The target is the DNA mismatch repair protein MutS-like N-terminal domain-containing protein from Bacteroidota.

Target sequence: MKKNPINKEHYKSFRTIRNKYPGAVVLLKLAGDYTAFGDHAAIIHRLTGHCLSTLPGIGTICSFSFAETDSILHKLVKAGHKVALCEPLEKL

Starting minibinder: GINKHVPLFLGKPEPSDEDLENEISEYKKAAGKFADDEAIKIIKKVYKKLRKEAKEKKKKKKN

Folding the sequences together gives this model.
Amino acid sequence: MKKNPINKEHYKSFRTIRNKYPGAVVLLKLAGDYTAFGDHAAIIHRLTGHCLSTLPGIGTICSFSFAETDSILHKLVKAGHKVALCEPLEKL
Amino acid sequence: GINKHVPLFLGKPEPSDEDLENEISEYKKAAGKFADDEAIKIIKKVYKKLRKEAKEKKKKKKN
């Protein structure tokens, strides 16, 4: 973990947003990156080739920089996915 | 409840001009002073590209 560690609160935030918006691929803005979790991370890996990581107690994630985000979003939408970009207002 | 997360959505491969305007408007209403300008910039860039591609695709088909 070379950056701010992804933790259980981030995972809980993902779960909450996914429950509210079940039709969207959720990208959570964390410390200068966007991160996708679980099934959503797998979708991004499959479409873009971005690497997956597995974190104990959390599962599969995919993180990417702001510089990469527009191309990833473009590919997701072209594949028919709705995408939600989310920033925690509370700064976890 | 987690009312501290306001999503900015991006959803159509062939969006209208109105789709972009509506999405940004709804996001700003919900987020208020906490609206993320960088996210808005990214969304605008992607929508612009998608609309350009959709218009070019229609023109190519008529050739």

All structures and binding effects described here are computed predictions, not measurements.

## Step 1: Lys4

The swap p.Lys4Arg leaves predicted affinity about the same and is not kept. In a binder loop, Lys4 forms a backbone hydrogen bond with target Leu89, whereas arginine only grazes that residue. With the positive charge preserved, losing this bond appears to cost little.

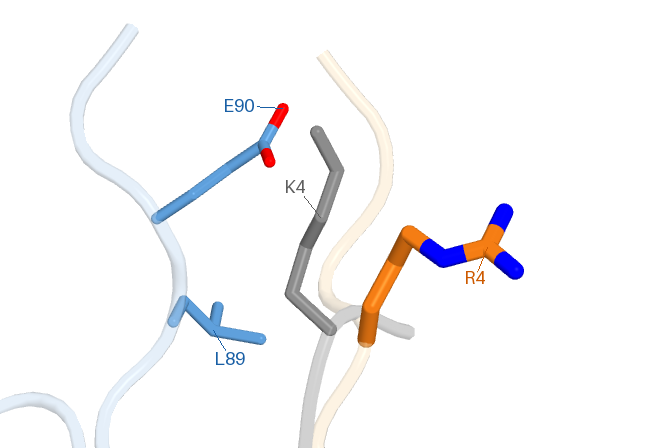
The swap p.Lys4Arg beside target Leu89 and Glu90, with the old side chain gray, the new one orange and target residues blue. Dashes in these pictures mark polar contacts in a single prediction; the text counts only contacts that most of the models share.

## Step 2: His5

With p.His5Leu, the design ranks far worse. His5, on the binder's strand, rests against target Ser13, Ile17 and Pro88, but the leucine variant cannot be placed reliably. The site may need histidine's flat ring or its polar nitrogens, both of which leucine lacks.

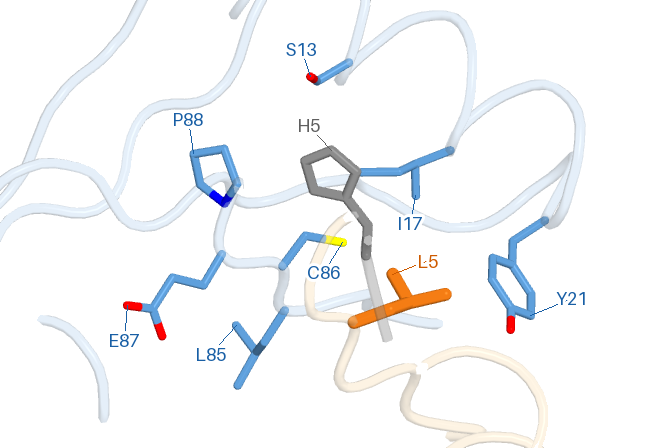
The swap p.His5Leu among target residues including Ser13, Ile17 and Pro88.

## Step 3: Lys45

The p.Lys45Ile variant ranks about level with the parent sequence, which stays. Lys45, in the binder's second helix, forms a salt bridge with target Asp70. Isoleucine gives up the charge pairing but keeps the packing, and binder Pro7 gains contact with target Ala84. The bridge therefore seems dispensable.

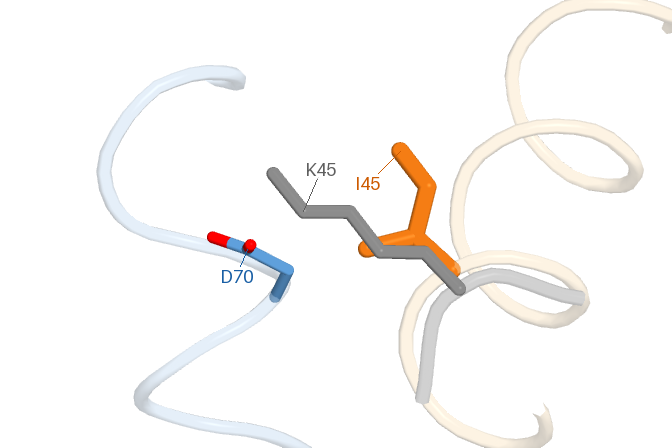
The swap p.Lys45Ile opposite target Asp70.

## Step 4: Leu8, Leu10 and Lys12

Predicted affinity decreases sharply with p.Leu8Val + p.Leu10Asn + p.Lys12Arg. In the parent sequence, Leu8 and Leu10 pair through their backbones with target Leu85 and Val83, while Leu10 and, faintly, Lys12 touch target Val77. The variant has no dependable pose. Putting polar asparagine beside a hydrophobic valine is a plausible cause, though it is not isolated.

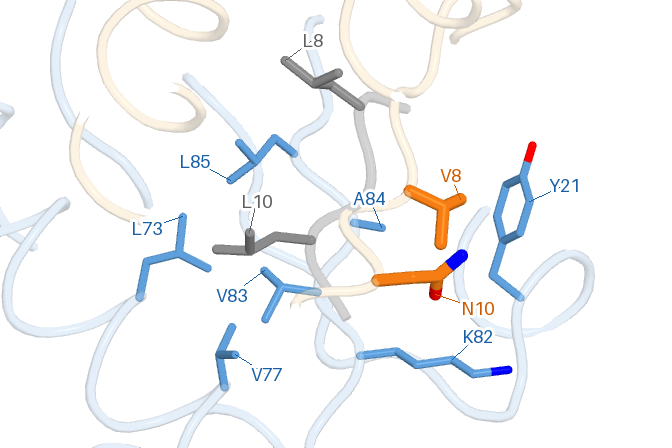
The swaps p.Leu8Val + p.Leu10Asn near target Val77, Val83 and Leu85.

## Step 5: Ala39

The p.Ala39Leu design is predicted to bind more weakly. Ala39, in the binder's second helix, scarcely reaches target Tyr34 and Leu85, whereas leucine settles against Leu85. The added hydrophobic contact does not explain the decline.

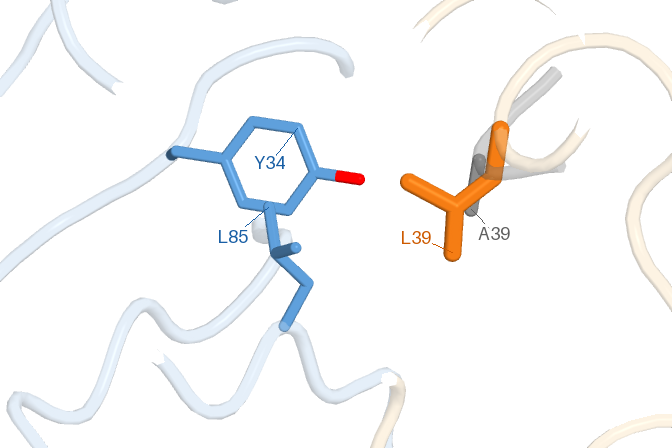
The swap p.Ala39Leu beside target Tyr34 and Leu85.

## Step 6: Phe9, Glu38 and Glu53

The combination p.Phe9Ala + p.Glu38Asp + p.Glu53Tyr ranks far lower, and its placement is uncertain. Alanine removes the binder ring that lies against target Tyr21, Ala24, Lys82 and Ala84. Tyrosine replaces a carboxylate that hydrogen-bonds to target His74 and pairs with target Lys78. Either loss could matter, while binder Glu38 only brushes target Lys29.

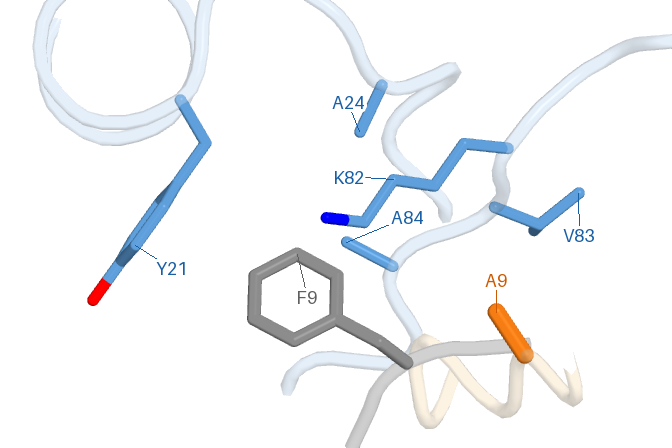
The swap p.Phe9Ala, laid onto the parent sequence's pose, near target Tyr21, Ala24, Lys82 and Ala84.

## Step 7: Lys4

Predicted affinity decreases with p.Lys4Tyr. The backbone bond to target Leu89 gives way to packing against target Ser13, Leu28 and Cys86 through Pro88, with a hydrogen bond to the target's Lys29 backbone. The binder's N-terminus also reaches target Glu9 and His10. However, binder His5 leaves target Ile17 and Pro88, and binder Pro7 leaves target Tyr21, suggesting that tyrosine makes room by displacing the strand.

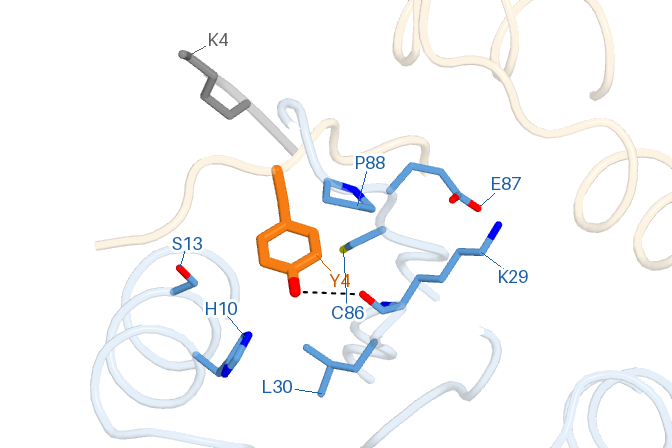
The swap p.Lys4Tyr, with the old binder laid onto the new pose, near target Ser13, Lys29 and Pro88.

## Step 8: Leu8

The swap p.Leu8Trp ranks worse. Tryptophan keeps the backbone bond to target Leu85 and adds packing there. Meanwhile, binder His5 shifts from target Ile17 toward Leu28, Cys86 and the Lys29 backbone. These contacts offer no clear explanation, although the large ring may fit awkwardly.

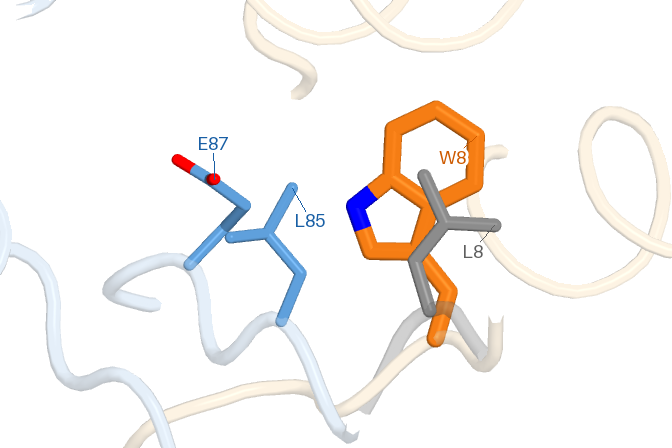
The swap p.Leu8Trp beside target Leu85 and Glu87.

## Step 9: Phe34, Leu50 and Glu53

With p.Phe34Asn + p.Leu50Tyr + p.Glu53Met, the design is predicted to bind much more weakly, and no reliable complex emerges. Binder Phe34 originally skims target Leu89, and binder Leu50 nestles among target His74, Val77 and Lys78. Tyrosine may crowd that helical surface, and methionine cannot maintain Glu53's salt bridge, but the effects cannot be separated.

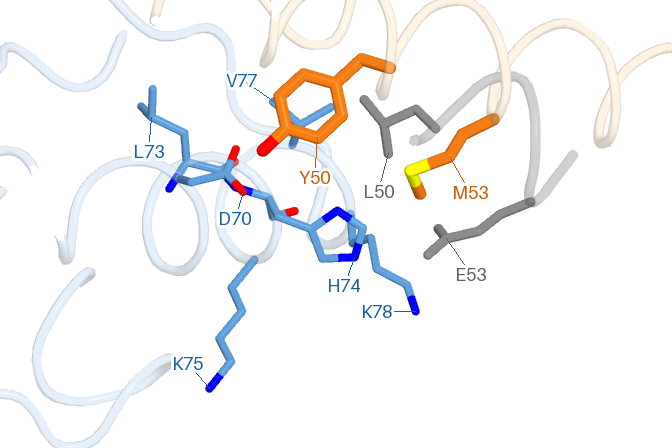
The swaps p.Leu50Tyr + p.Glu53Met facing target His74, Val77 and Lys78.

## Step 10: Leu8, Lys12 and Lys49

The set p.Leu8Glu + p.Lys12Asp + p.Lys49Arg ranks far worse, with its geometry unresolved. The original binder residues lie by target Leu85, Val77 and His74, respectively. Acidic side chains may be poor neighbours for the hydrophobic Leu85 and Val77, though the arginine could also contribute.

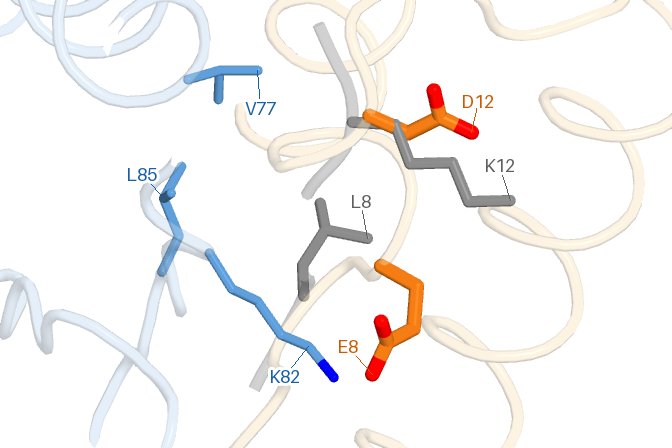
The swaps p.Leu8Glu + p.Lys12Asp, laid onto the parent sequence's pose, near target Val77, Lys82 and Leu85.

## Step 11: Pro7, Lys12 and Ile42

A large decrease in predicted affinity follows p.Pro7Arg + p.Lys12Tyr + p.Ile42Val. Beforehand, binder Pro7 meets target Tyr21, and binder Ile42 meets target Thr69 and Asp70; afterwards, no pose is trustworthy. Losing proline may loosen the strand and valine may thin the helix packing, but neither is tested alone.

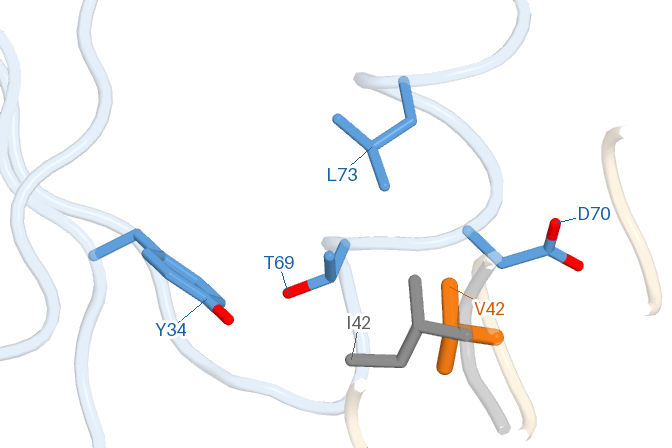
The swap p.Ile42Val near target Thr69, Asp70 and Leu73.

## Step 12: Ile2, Leu8 and Phe34

The design carrying p.Ile2Ala + p.Leu8Ile + p.Phe34Tyr is predicted to bind more tightly and becomes the parent sequence. Binder position 2 has no steady contact before or after. Ile8 retains the backbone bond to target Leu85, and its β-branched shape generally suits strands. Binder Tyr34 leans on target Leu89, which phenylalanine hardly reaches. Binder His5 shifts as in step 8, so that movement alone is unlikely to explain the gain, and credit belongs to the combination.

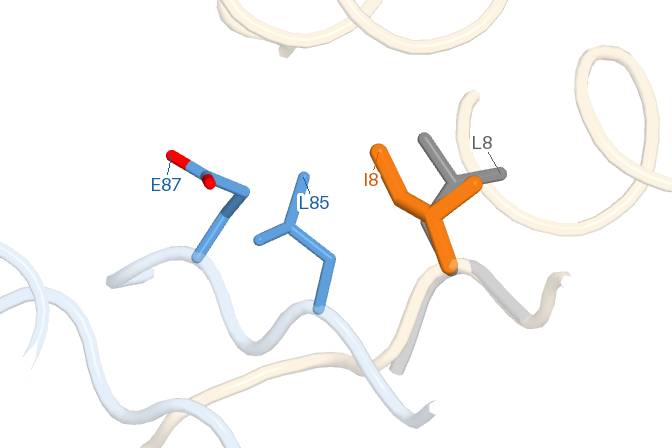
The swap p.Leu8Ile beside target Leu85 and Glu87.

## Step 13: Phe9, Pro13 and Ala30

Against the new parent sequence, p.Phe9Trp + p.Pro13Tyr + p.Ala30Tyr ranks far lower and lacks a convincing pose. Binder Phe9 sits against target Tyr21, Lys82 and Ala84, while binder Pro13 and Ala30 lightly touch target Val77 and Leu89, respectively. Every swap adds bulk, so crowding is possible at any of these sites.

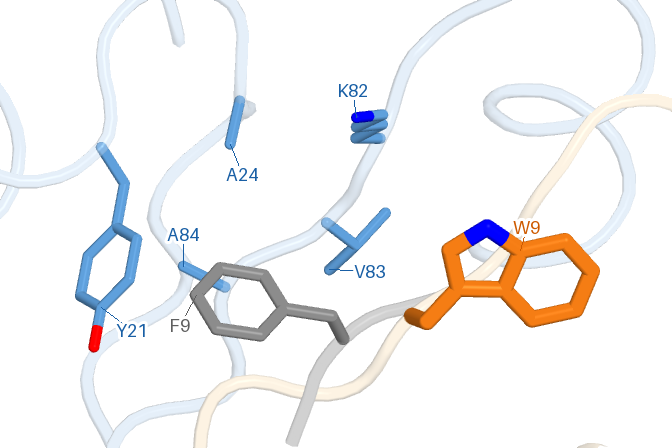
The swap p.Phe9Trp near target Tyr21, Lys82 and Ala84.

## Step 14: Ala30

The p.Ala30Gly variant is predicted to bind more weakly. Ala30, in the binder's first helix, makes a glancing contact with target Leu89 that glycine loses. Glycine's flexibility may also destabilize the helix.

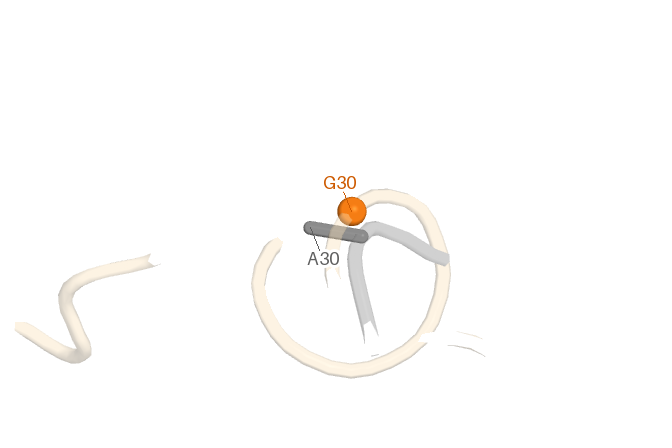
The swap p.Ala30Gly, with no target residue close enough to be drawn.

## Step 15: His5, Leu50 and Glu53

Predicted affinity decreases steeply with p.His5Val + p.Leu50Trp + p.Glu53Gln, and the binder's position becomes uncertain. In the parent sequence, His5 lies against target Leu28 and Cys86 through Pro88 and hydrogen-bonds to the target's Lys29 backbone. Valine's side chain cannot form such a bond, tryptophan adds bulk by target Val77, and glutamine removes the charge facing target Lys78. Any of these could contribute.

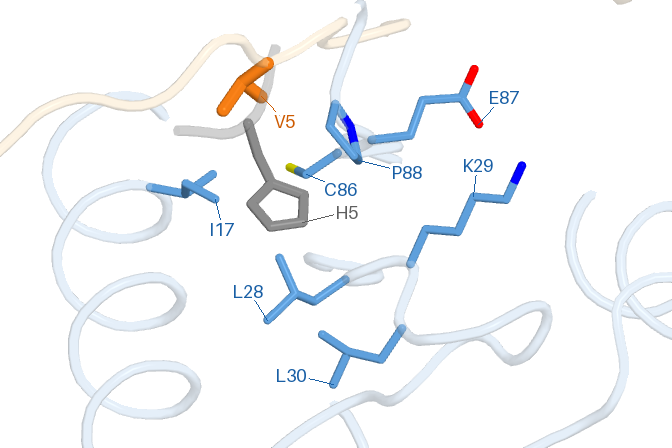
The swap p.His5Val near target Leu28, Lys29, Cys86 and Pro88.

## Step 16: Ala30, Lys45 and Glu53

The variant p.Ala30Ser + p.Lys45Gln + p.Glu53Tyr ranks far worse and yields no credible arrangement. It alters the alanine near target Leu89 and removes the charged partners of target Asp70 and Lys78. Because binder Lys45 is replaceable in step 3, suspicion falls more on the other swaps.

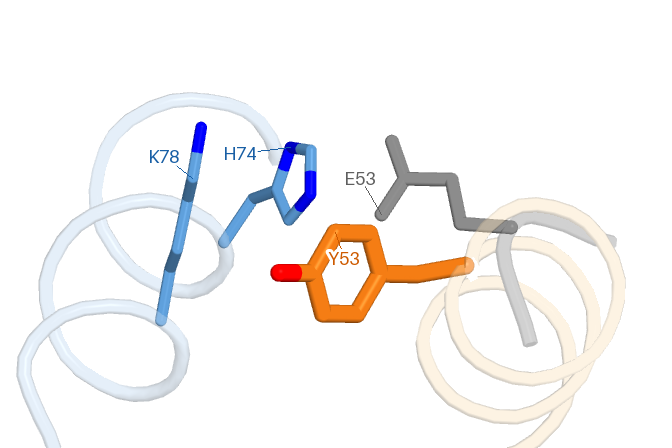
The swap p.Glu53Tyr opposite target His74 and Lys78.

## Step 17: Phe9, Tyr34 and Glu53

With p.Phe9Tyr + p.Tyr34Trp + p.Glu53Leu, predicted binding is much weaker. Binder Tyr9 keeps target Tyr21 and Lys82 but loses Ala84, while binder Trp34 spans target Leu89 and Glu90. Binder Leu53 still touches target His74, but without the hydrogen bond or the bridge to Lys78. Binder Leu10, Ile42 and Ile43 also lose packing against target Val77, Asp70 and Leu85, respectively, suggesting a general loosening.

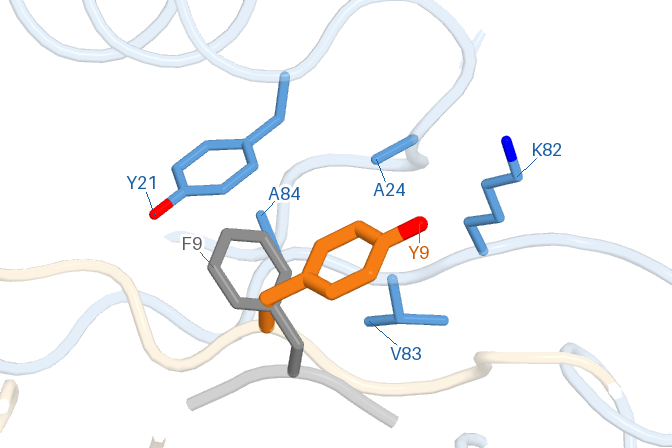
The swap p.Phe9Tyr near target Tyr21, Lys82 and Ala84.

## Step 18: Val6, Ile43 and Lys49

The ranking is essentially unchanged by p.Val6Lys + p.Ile43Met + p.Lys49Leu, so the parent sequence stays. Binder Lys6 preserves valine's backbone bond to target Glu87 and its contact with Leu89. Methionine largely withdraws from target Leu85, whereas leucine extends position 49's reach from target His74 to Leu73 and Val77. Packing elsewhere is both gained and lost, and the changes may cancel.

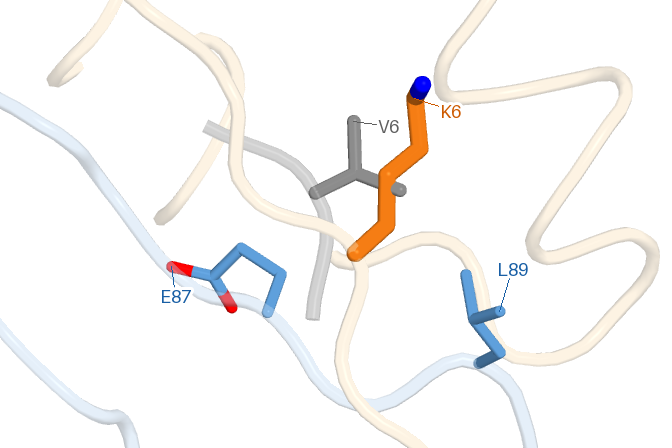
The swap p.Val6Lys beside target Glu87 and Leu89.

## Step 19: Pro13

Predicted affinity increases with p.Pro13Leu, which is carried forward. Proline, in the loop after the binder's strand, only skims target Val77, whereas leucine lies against both Val77 and Lys78. Its longer nonpolar side chain probably covers this helical surface better, even though binder Leu10 loses its own contact with Val77.

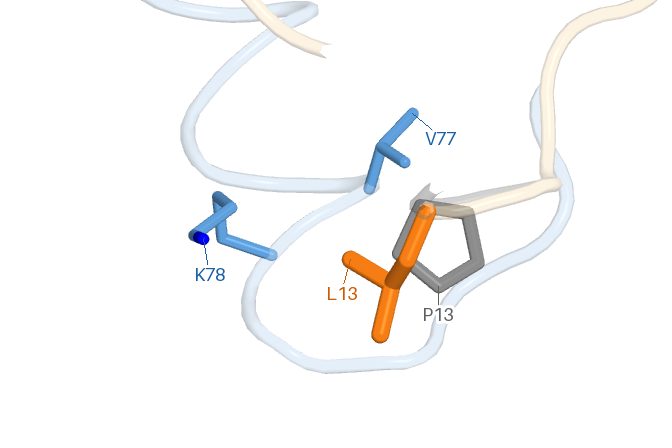
The swap p.Pro13Leu beside target Val77 and Lys78.

## The resulting design and its lessons

The best design combines p.Ile2Ala + p.Leu8Ile + p.Pro13Leu + p.Phe34Tyr. It ranks far higher than the starting minibinder, and its interface is predicted with confidence.

Final sequence: GANKHVPIFLGKLEPSDEDLENEISEYKKAAGKYADDEAIKIIKKVYKKLRKEAKEKKKKKKN

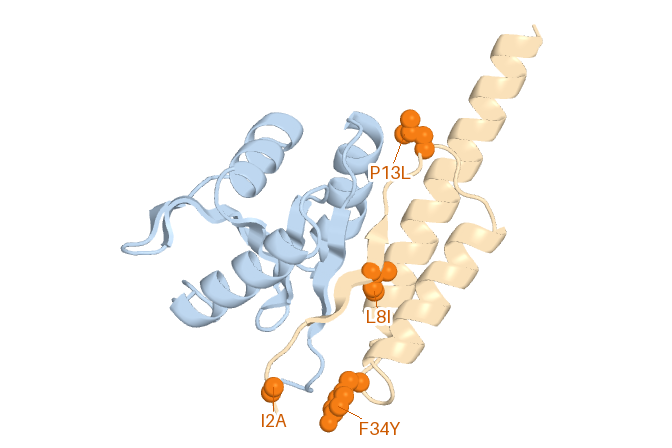
The whole final complex, with the target pale blue, the binder pale orange and side chains that differ from the start as orange spheres.

The predictions favor a binder strand that pairs with the backbone of target Val83, Leu85 and Glu87. Along it, they favor histidine at position 5, where leucine alone is very costly, and a medium-sized aliphatic residue at 8 over tryptophan. Phenylalanine at 9, against target Tyr21, and leucine at 10 also seem worth keeping, although that evidence comes from combined swaps. In the loops, leucine at 13, covering target Val77 and Lys78, is the only isolated improvement; tyrosine at 34, against target Leu89, belongs to a favorable combination.

The binder's second helix presents aliphatic Ile42, Val46 and Leu50 to the target helix that carries Asp70 and His74. Glutamate appears preferable at binder position 53, facing target His74 and Lys78: every variant replacing it ranks far lower, though none changes it alone. Binder positions 6, 43, 45 and 49 tolerate at least some change. The predictions disfavor tyrosine at 4, glycine at 30 and leucine at 39, and they suggest that extra bulk should not be added merely because it creates new contact.